User: The target is nitrogen regulatory protein P-II from Mycobacterium tuberculosis, and the binder is an antibody Fv.

Target sequence: MKLITAIVKPFTLDDVKTSLEDAGVLGMTVSEIQGYGRQKGHTEVYRGAEYSVDFVPKVRIEVVVDDSIVDKVVDSIVRAARTGKIGDGKVWVSPVDTIVRVRTGERGHDAL

Starting design: VH: EVTLKESGPALVKPTQTLTLTCTFSGFSLSKMFVSVGWIRQPPGKALEWLANINYSDTKYYNPSLKNRLTISKDTSKNQVVLTMTNMDPVDTATYYCARIYLPIDDVWGQGTMVTVSS VL: DIQMTQSPSSLSASVGDRVTITCLASEDIDDYLAWYQQKPGKAPKLLIYAADKLQSGVPSRFSGSGSGTDYTLTISSLQPEDFATYYCQQLYRYPATFGGGTKVEIK

A model of the two together, with the target as the first chain:
């Protein structure tokens, strides 16, 4: 089992969701985050509090998939999220030692 | 159908505090990636962003006005409230609220004109 | 703050003309840009998001292009209902600044 994590531009989320659904991935979690990008040129400090005006809106997508489809799912995310520009984001893969469906107690592949 | 409507006083005296309420329907501010924000437009002039509040109660303010602005929400009433202190005649404008989805202002209220004069 | 310089401030055109409006950002905004149309006495209406994506219900004669700091709104064949003021807005980082506007008038 692998966890696929993607950080993408917010306005590509609907395209990524559609691409994942077409690849047979129905379970995903998404979160709104602030990304620290390559365009960091300034940090503002105001009255002892640090502002970072370099943070930009991003979306984090997380899916757990079987090892057999990892490359397919990664390719689906990358294709849907690509604009060809610096801020397109990143996808990475992490091992998952144990997964359990909370409702049923099912483990491993059966928990998907 | 998503709608937003601004309400508040049409006339405010200098130094007074303005309170504006945005009442919306057709969406929930509890939904992820959804925000409500305020924008103003002085007569014949460009749009100026004021403040946003998101579904998780994170707030963003225009730095040039941040000491004067307070934004809050009541999700159960579908309302967002903007408070602006120490009003001045230069703050005379039409004030809009808008739904923001994936940082885009995709639906706007009709606006409410606020005049600041003695 | 990211400054948005919009040009021209006004233009006159005839029905059927191709109209081009430019928005320059003071720094790279990576396609975090929206275009709005505003008719007198009305709220702004979203036309284009993510620099080049057409909002649902907006006629296909509207298009957006550009990248980095240079962005363009194009109306391929101007219609009578397109006489309005147009604004760009960057959404890259707060404050989410607007351009100064471009008034499109009938010739």
């Amino acid at each position: 089992m692998k966890l696929i994590t993607a950080i993408v531009k917010p306005f590509t989320l609907d395209d990524v969701k559609t691409s994942l659904e077409d690849a047979g991935v129905l379970g995903m979690t998404v979160s709104e985050i602030q990304g620290y990008g390559r365009q960091k040129g300034h940090t503002e400090v105001y009255r002892g509090a640090e502002y970072s005006v370099d943070f930009v809106p991003k979306v984090r997508i997380e899916v757990v998939v079987d090892d057999s489809i990892v490359d397919k799912v990664v390719d689906s995310i990358v294709r849907a999220a690509r604009t060809g520009k610096i801020g397109d984001g990143k996808v990475w893969v992490s091992p998952v030692d144990t997964i359990v469906r909370v409702r049923t107690g099912e483990r491993g592949h059966d928990a998907l | 159908e998503v709608t937003l409507k601004e309400s508040g006083p049409a006339l405010v005296k200098p130094t007074q505090t303005l309170t504006l309420t945005c009442t919306f329907s057709g969406f929930s501010l509890s939904k992820m990636f959804v925000s409500v924000g305020w924008i103003r437009q002085p007569p014949g002039k460009a749009l100026e962003w004021l403040a946003n509040i998101n579904y998780s109660d994170t707030k963003y303010y225009n730095p040039s006005l941040k000491n004067r602005l307070t934004i809050s929400k009541d999700t159960s009433k579908n309302q967002v409230v903007l408070t602006m202190t120490n009003m001045d005649p230069v703050d005379t404008a039409t004030y809009y609220c808008a739904r923001i989805y994936l940082p885009i202002d995709d639906v706007w209220g009709q606006g409410t004109m606020v005049t600041v004069s003695s | 703050d990211i400054q948005m310089t919009q040009s021209p401030s006004s233009l006159s055109a005839s029905v059927g003309d191709r109209v081009t409006i430019t928005c320059l950002a003071s720094e790279d905004i990576d396609d975090y840009l929206a275009w709005y149309q505003q008719k007198p006495g009305k709220a702004p209406k979203l036309l284009i998001y993510a620099a080049d994506k057409l909002q649902s219900g907006v006629p296909s004669r509207f298009s957006g292009s550009g990248s980095g700091t240079d962005y363009t709104l194009t109306i391929s064949s101007l219609q009578p209902e397109d006489f309005a003021t147009y604004y760009c807005q960057q959404l890259y980082r707060y404050p989410a600044t607007f351009g100064g506007g471009t008034k499109v008038e009938i010739k």

How does this design sit on the target?

Advisor: VH Phe33 lies against target Leu13, Val30, Ser31, Glu32 and Val59. VH Leu102 and VH Pro103 meet target Pro10, while VL Tyr32 covers target Lys9, Pro10, Phe11 and Pro57. VL Tyr92 reaches target Gln39 and Val56, and VL Asp30 and VL Asp31 form salt bridges with target Lys9 and Lys85, respectively.

Numbering runs sequentially along each chain, and residues without a VH or VL label belong to the target. Every structure and every effect on binding described here comes from computation, with no experiment behind it. Each step is compared with the reference, the best design so far.

User: What happens with VH S35A, VH P103Y and VL D30S together?

Advisor: Predicted affinity increases, and this design becomes the reference. VH Tyr103 keeps the proline's contact with Pro10, extends to Pro57 and hydrogen bonds to Glu32. VL Ser30 gives up the salt bridge to Lys9 but retains the backbone hydrogen bond. VH position 35 has no lasting contact either way. The tyrosine's reach may help, but the gain belongs to the three swaps as a set.

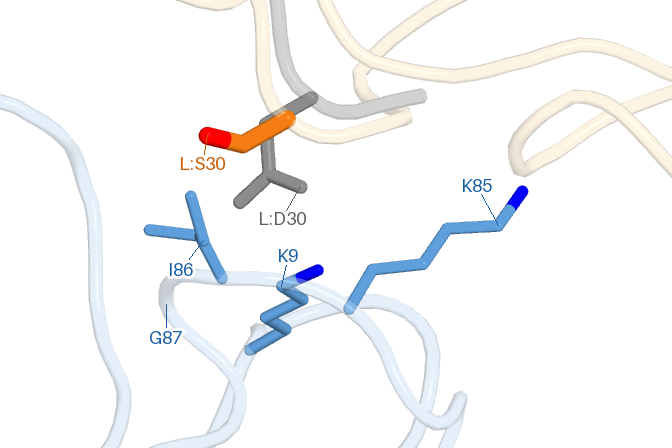
VL D30S near Lys9, Lys85, Ile86 and Gly87, with the old side chain gray, the new one orange and target residues blue. Each close-up shows one of several predicted models, with close polar atoms joined by dashes; only those that persist from model to model count as bonds in the text.

User: What does VH Y103G do?

Advisor: It ranks about the same, so the reference stays. Glycine loses the tyrosine's contacts with Pro10, Pro57 and Glu32. New contacts elsewhere, including VH Tyr60 with Tyr51 and VH Tyr61 with Arg47, may compensate.

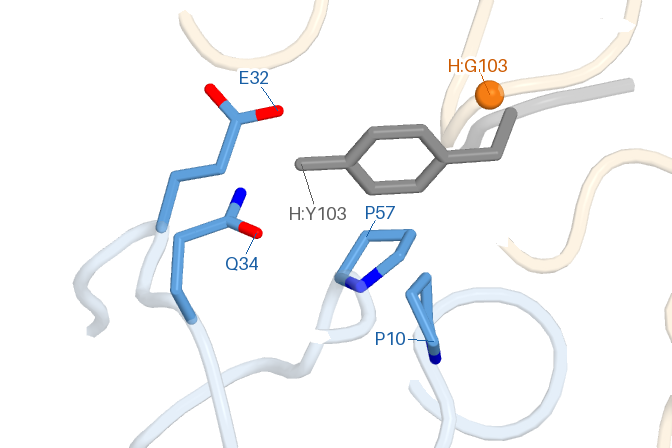
VH Y103G beside target Pro10, Glu32, Gln34 and Pro57.

User: How about VH L102I, VH Y103A and VL S30G?

Advisor: This combination is expected to be a weaker binder and is dropped. The old residues touch Pro10, Leu13, Pro57, Glu32 and Lys9. The variant cannot be placed reliably on the target, so there are no new contacts to explain the loss.

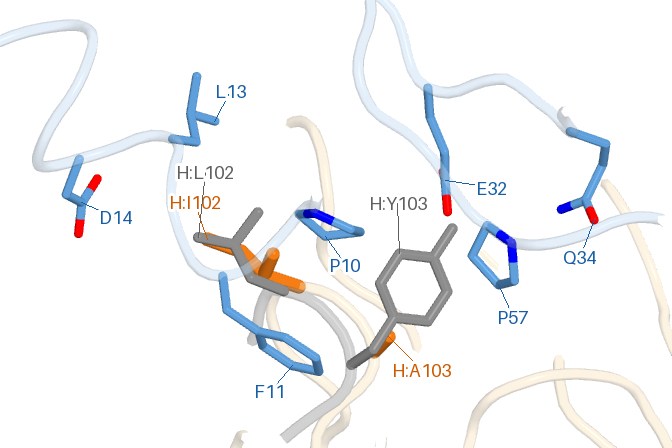
VH L102I and VH Y103A with target Pro10, Leu13, Glu32 and Pro57.

User: And VH Y101N?

Advisor: Predicted affinity decreases, so the tyrosine stays. In the reference, VH Tyr101 rests against Asp14 on the target's helix and hydrogen bonds to it. Asparagine holds no steady contact, probably because it is too short. Neighbouring VH Leu102 also loses Pro10.

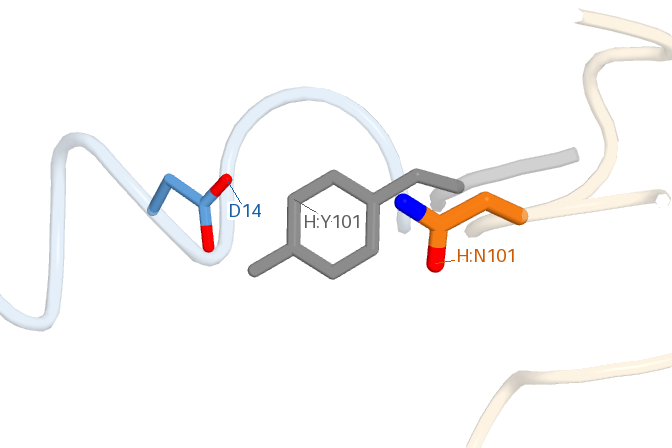
VH Y101N next to target Asp14.

User: How does VH Y103V compare?

Advisor: The ranking is essentially unchanged, and the swap is not kept. Valine still touches Pro10 and Pro57, a natural pairing of nonpolar surfaces, but its side chain cannot hydrogen bond to Glu32. That bond therefore seems dispensable, though a new one between VH Lys66 and Tyr46 may offset its loss.

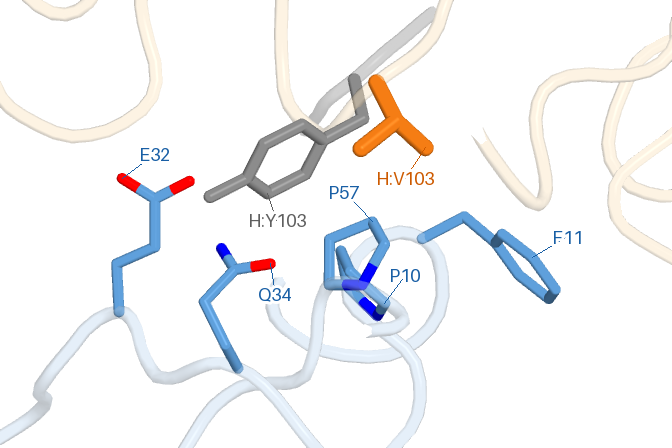
VH Y103V among target Pro10, Phe11, Glu32 and Pro57.

User: What comes of VL S30I?

Advisor: It is level with the reference, which keeps serine. The backbone hydrogen bond to Lys9 gives way to packing against Gln39. VL Glu27 gains hydrogen bonds to His42, while VL Arg93 loses the salt bridge it makes to Asp54 in the reference. This looks like an even trade.

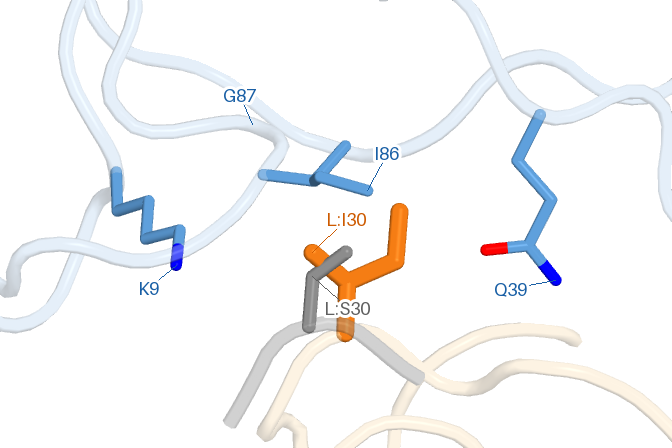
VL S30I near target Lys9, Gln39, Ile86 and Gly87.

User: What about VL Y92W?

Advisor: That swap is inferior by the score and is set aside. Tryptophan keeps the tyrosine's contact with Val56 and adds Lys40, but the binder shifts. VL Tyr32 loses Lys9 and Phe11, and VL Ser30 loses its bond to Lys9. The larger ring may be accommodated at its neighbours' expense.

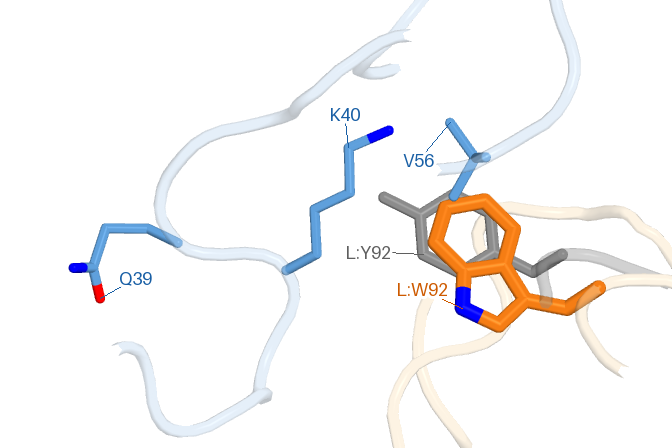
VL Y92W with target Gln39, Lys40 and Val56.

User: How does VH Y103A fare alone?

Advisor: It ranks worse, so tyrosine remains. Alanine loses the contacts with Pro10, Pro57 and Glu32. Yet glycine loses them too without a clear penalty, so neither these contacts nor side-chain size explains the difference.

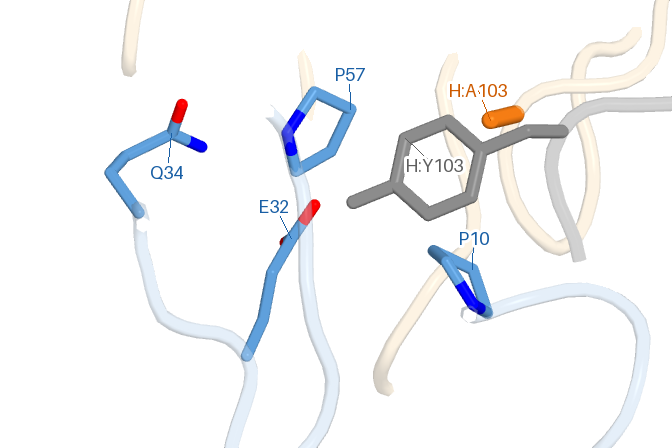
VH Y103A beside target Pro10, Glu32, Gln34 and Pro57.

User: And VH L102I alone?

Advisor: A weaker binder is expected, and leucine is retained. Both side chains touch Pro10 and Leu13, but with isoleucine the binder settles differently and VL Arg93 loses Asp54. Isoleucine branches closer to the backbone, which may suit this helix surface less well despite its similar hydrophobicity.

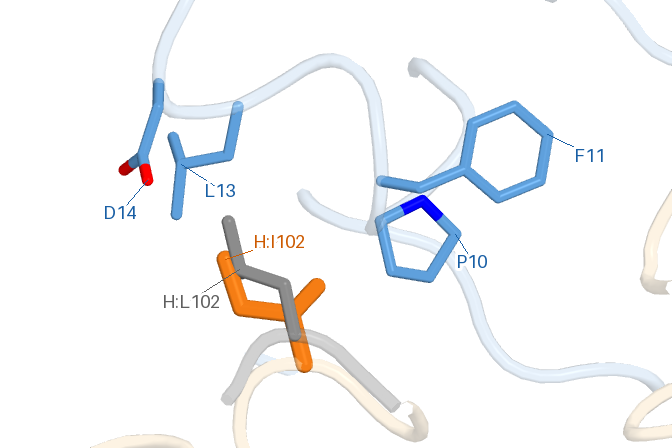
VH L102I against target Pro10, Phe11, Leu13 and Asp14.

User: What is the effect of VL E27T?

Advisor: Predicted affinity holds about steady, and the reference stands. Glutamate hydrogen bonds to Gln39, whereas the shorter threonine has no lasting contact. VL Ser30 picks up hydrogen bonds to Gln39 and Lys9, perhaps filling the gap.

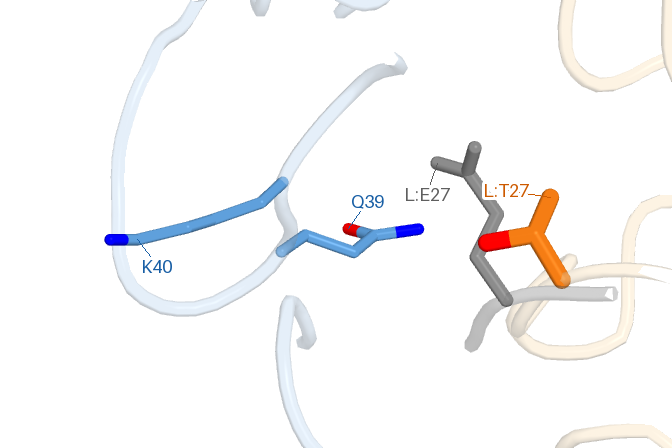
VL E27T near target Gln39 and Lys40.

User: Suppose a step combines VH Y55F, VL D52L and VL K53Y?

Advisor: The design ranks worse, and none is kept. VH Phe55 still lies against Glu32 but lacks the hydroxyl that bonded to it. VL Leu52 grazes Lys85, where aspartate had no steady contact, and VL position 53 trades a faint contact with Asp15 for one with Thr83. VL Tyr32 also loses Phe11. The cost cannot be assigned to one swap.

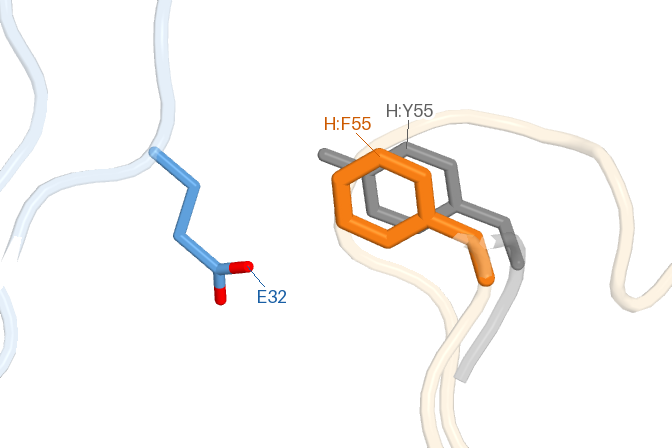
VH Y55F next to target Glu32.

User: What does VH Y55N give?

Advisor: There is little change by the score, so the reference is unaltered. Asparagine only brushes Glu32, which the tyrosine both touches and hydrogen bonds to. This suggests the interaction is not essential, and cautions against blaming the previous step on the missing hydroxyl alone.

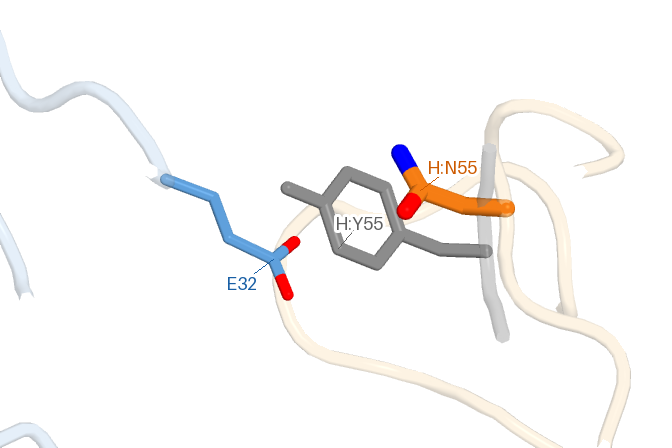
VH Y55N next to target Glu32.

User: And VH D105I?

Advisor: Predicted affinity increases slightly, making this the new reference. Neither residue holds a contact with the target. Elsewhere, VH Met32 gains Ser31 and VL Arg93 loses its salt bridge to Asp54. An indirect effect on the loop is possible, but the contacts do not explain the gain.

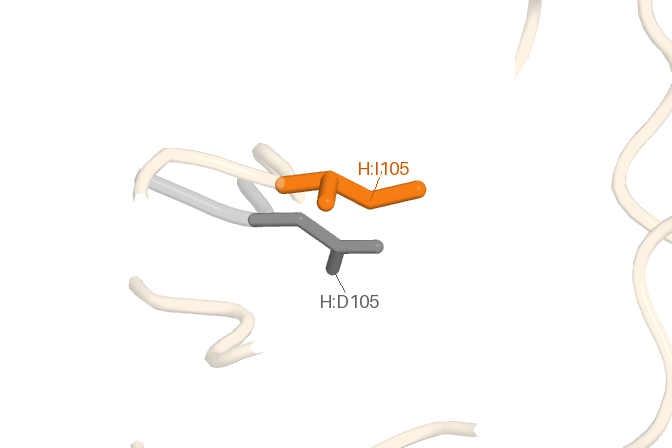
VH D105I, with no target residue close enough to be drawn.

User: How does VH F33Y do?

Advisor: It is expected to bind more weakly and is discarded. Tyrosine keeps the contacts with Leu13, Val30, Glu32 and Val59 and adds hydrogen bonds to the backbone of Ser31 and Glu32. However, VH Met32 loses Ser31 and VH Tyr55 no longer packs against Glu32. Fitting a hydroxyl into this largely nonpolar patch may cost more than the new bonds return.

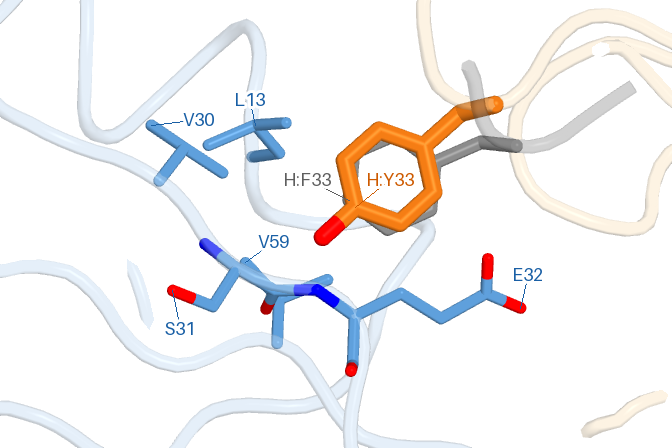
VH F33Y among target Leu13, Val30, Ser31, Glu32 and Val59.

User: What about VH M32L, VH Y103V and VL L91R together?

Advisor: They rank alongside the reference and are not carried forward. VH position 32 moves its contact from Ser31 to Val30. VH Val103 keeps Pro10 and Pro57 but loses Glu32, and VL position 91 only skims Pro57 with either residue. Small opposing effects could be hidden in the combination.

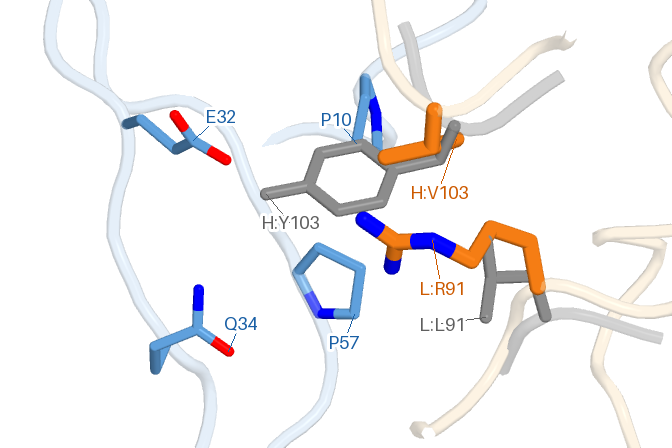
VH Y103V and VL L91R with target Pro10, Glu32, Gln34 and Pro57.

User: What happens with VL Y92I?

Advisor: It is superior by the score and becomes the reference. Isoleucine rests on Val56, as tyrosine does. VL Asp28 gains Lys40 and VH Met32 gains Val30, although VL Ser30 loses its backbone bond to Lys9 and VL Glu27 comes near the like-charged Asp54. Considering the tryptophan result too, a compact hydrophobic side chain may cover Val56 while leaving its neighbours room to settle.

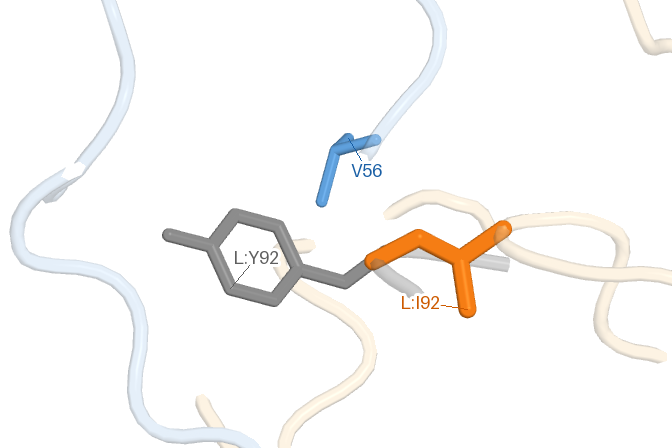
VL Y92I against target Val56.

User: How do VH Y55N, VH L102F and VL D52Y fare together?

Advisor: Predicted affinity decreases sharply, and all three are dropped. VH Asn55 loses the hydrogen bond to Glu32. VL Asp52 forms a salt bridge with Lys85 in the current reference, whereas tyrosine merely grazes Thr83. VH Phe102 still meets Pro10 and Leu13, but VH Phe33 loses Leu13, and VH Met32 loses Val30 and Ser31. Crowding and the lost charge pair are both plausible causes, and this step does not separate them.

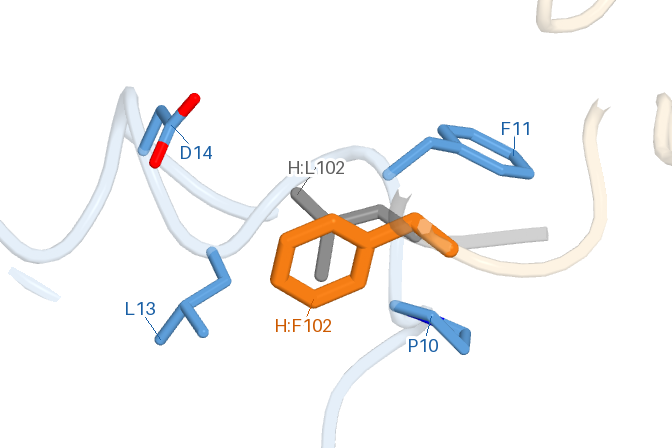
VH L102F against target Pro10, Phe11, Leu13 and Asp14.

User: And VL Y32E?

Advisor: It ranks far worse, so tyrosine stays. The ring spans Pro10, Phe11, Val56 and Pro57, with a hydrogen bond to the backbone of Pro57. Glutamate keeps only a glancing contact with Phe11, and the binder moves. A charged group is probably a poor substitute for a broad ring on this nonpolar surface.

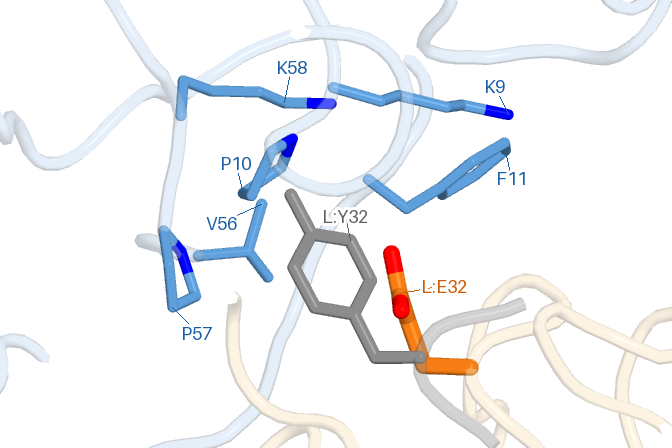
VL Y32E among target Pro10, Phe11, Val56 and Pro57.

User: What does VL E27W do?

Advisor: Predicted affinity is about the same, and the swap is not adopted. Tryptophan keeps the contact with His42, adds Glu44 and Val53, and removes the like charge near Asp54. However, VL Arg93 loses its salt bridge to Asp54 and VL Tyr32 loses Val56, which may cancel those gains.

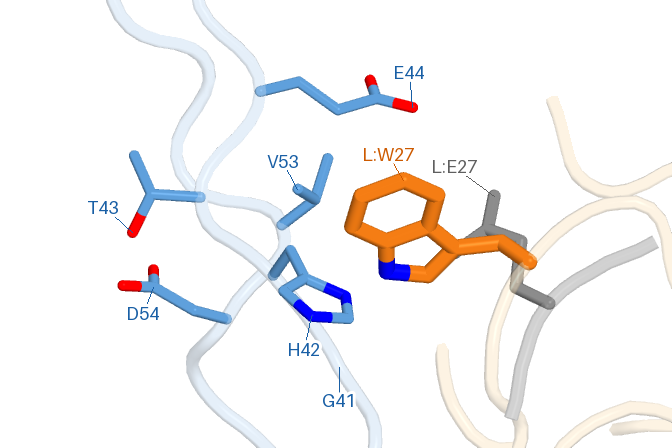
VL E27W near target His42, Glu44, Val53 and Asp54.

User: Which design is best overall?

Advisor: It is the one carrying VH S35A, VH P103Y, VH D105I, VL D30S and VL Y92I. It ranks far better than the start, with moderate confidence in its predicted interface.

Final design: VH: EVTLKESGPALVKPTQTLTLTCTFSGFSLSKMFVAVGWIRQPPGKALEWLANINYSDTKYYNPSLKNRLTISKDTSKNQVVLTMTNMDPVDTATYYCARIYLYIIDVWGQGTMVTVSS VL: DIQMTQSPSSLSASVGDRVTITCLASEDISDYLAWYQQKPGKAPKLLIYAADKLQSGVPSRFSGSGSGTDYTLTISSLQPEDFATYYCQQLIRYPATFGGGTKVEIK

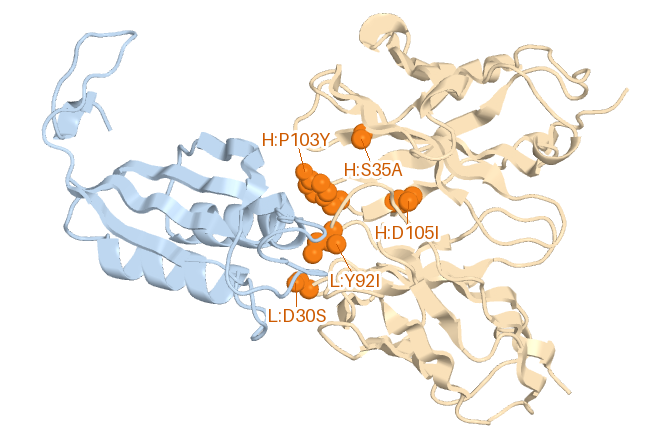
The whole final complex, with the target pale blue, the binder pale orange and side chains that differ from the start as orange spheres.

User: What does this target want from a binder?

Advisor: The predictions favor well-fitted cover of its nonpolar patches: VL Tyr32 across Pro10, Phe11, Val56 and Pro57, VH Phe33 on Leu13, Val30 and Val59, and VH Leu102 on Pro10 and Leu13. At VL position 92, compact isoleucine is preferred over either aromatic tried against Val56.

Around that core, they favor VH Tyr101 reaching Asp14. The final model also pairs VL Asp31 and VL Asp52 with Lys85, and VL Arg93 with Asp54, though no step isolates their worth. VH position 103 accepts tyrosine, valine or glycine, with alanine an unexplained exception. VH position 55 and VL positions 27 and 30 tolerate the single swaps tried.

The predictions argue against glutamate at VL position 32, tryptophan at VL position 92, an added hydroxyl at VH position 33, a short asparagine at VH position 101 and isoleucine at VH position 102. Extra contacts alone do not promise higher predicted affinity, especially when they unsettle the neighbouring packing.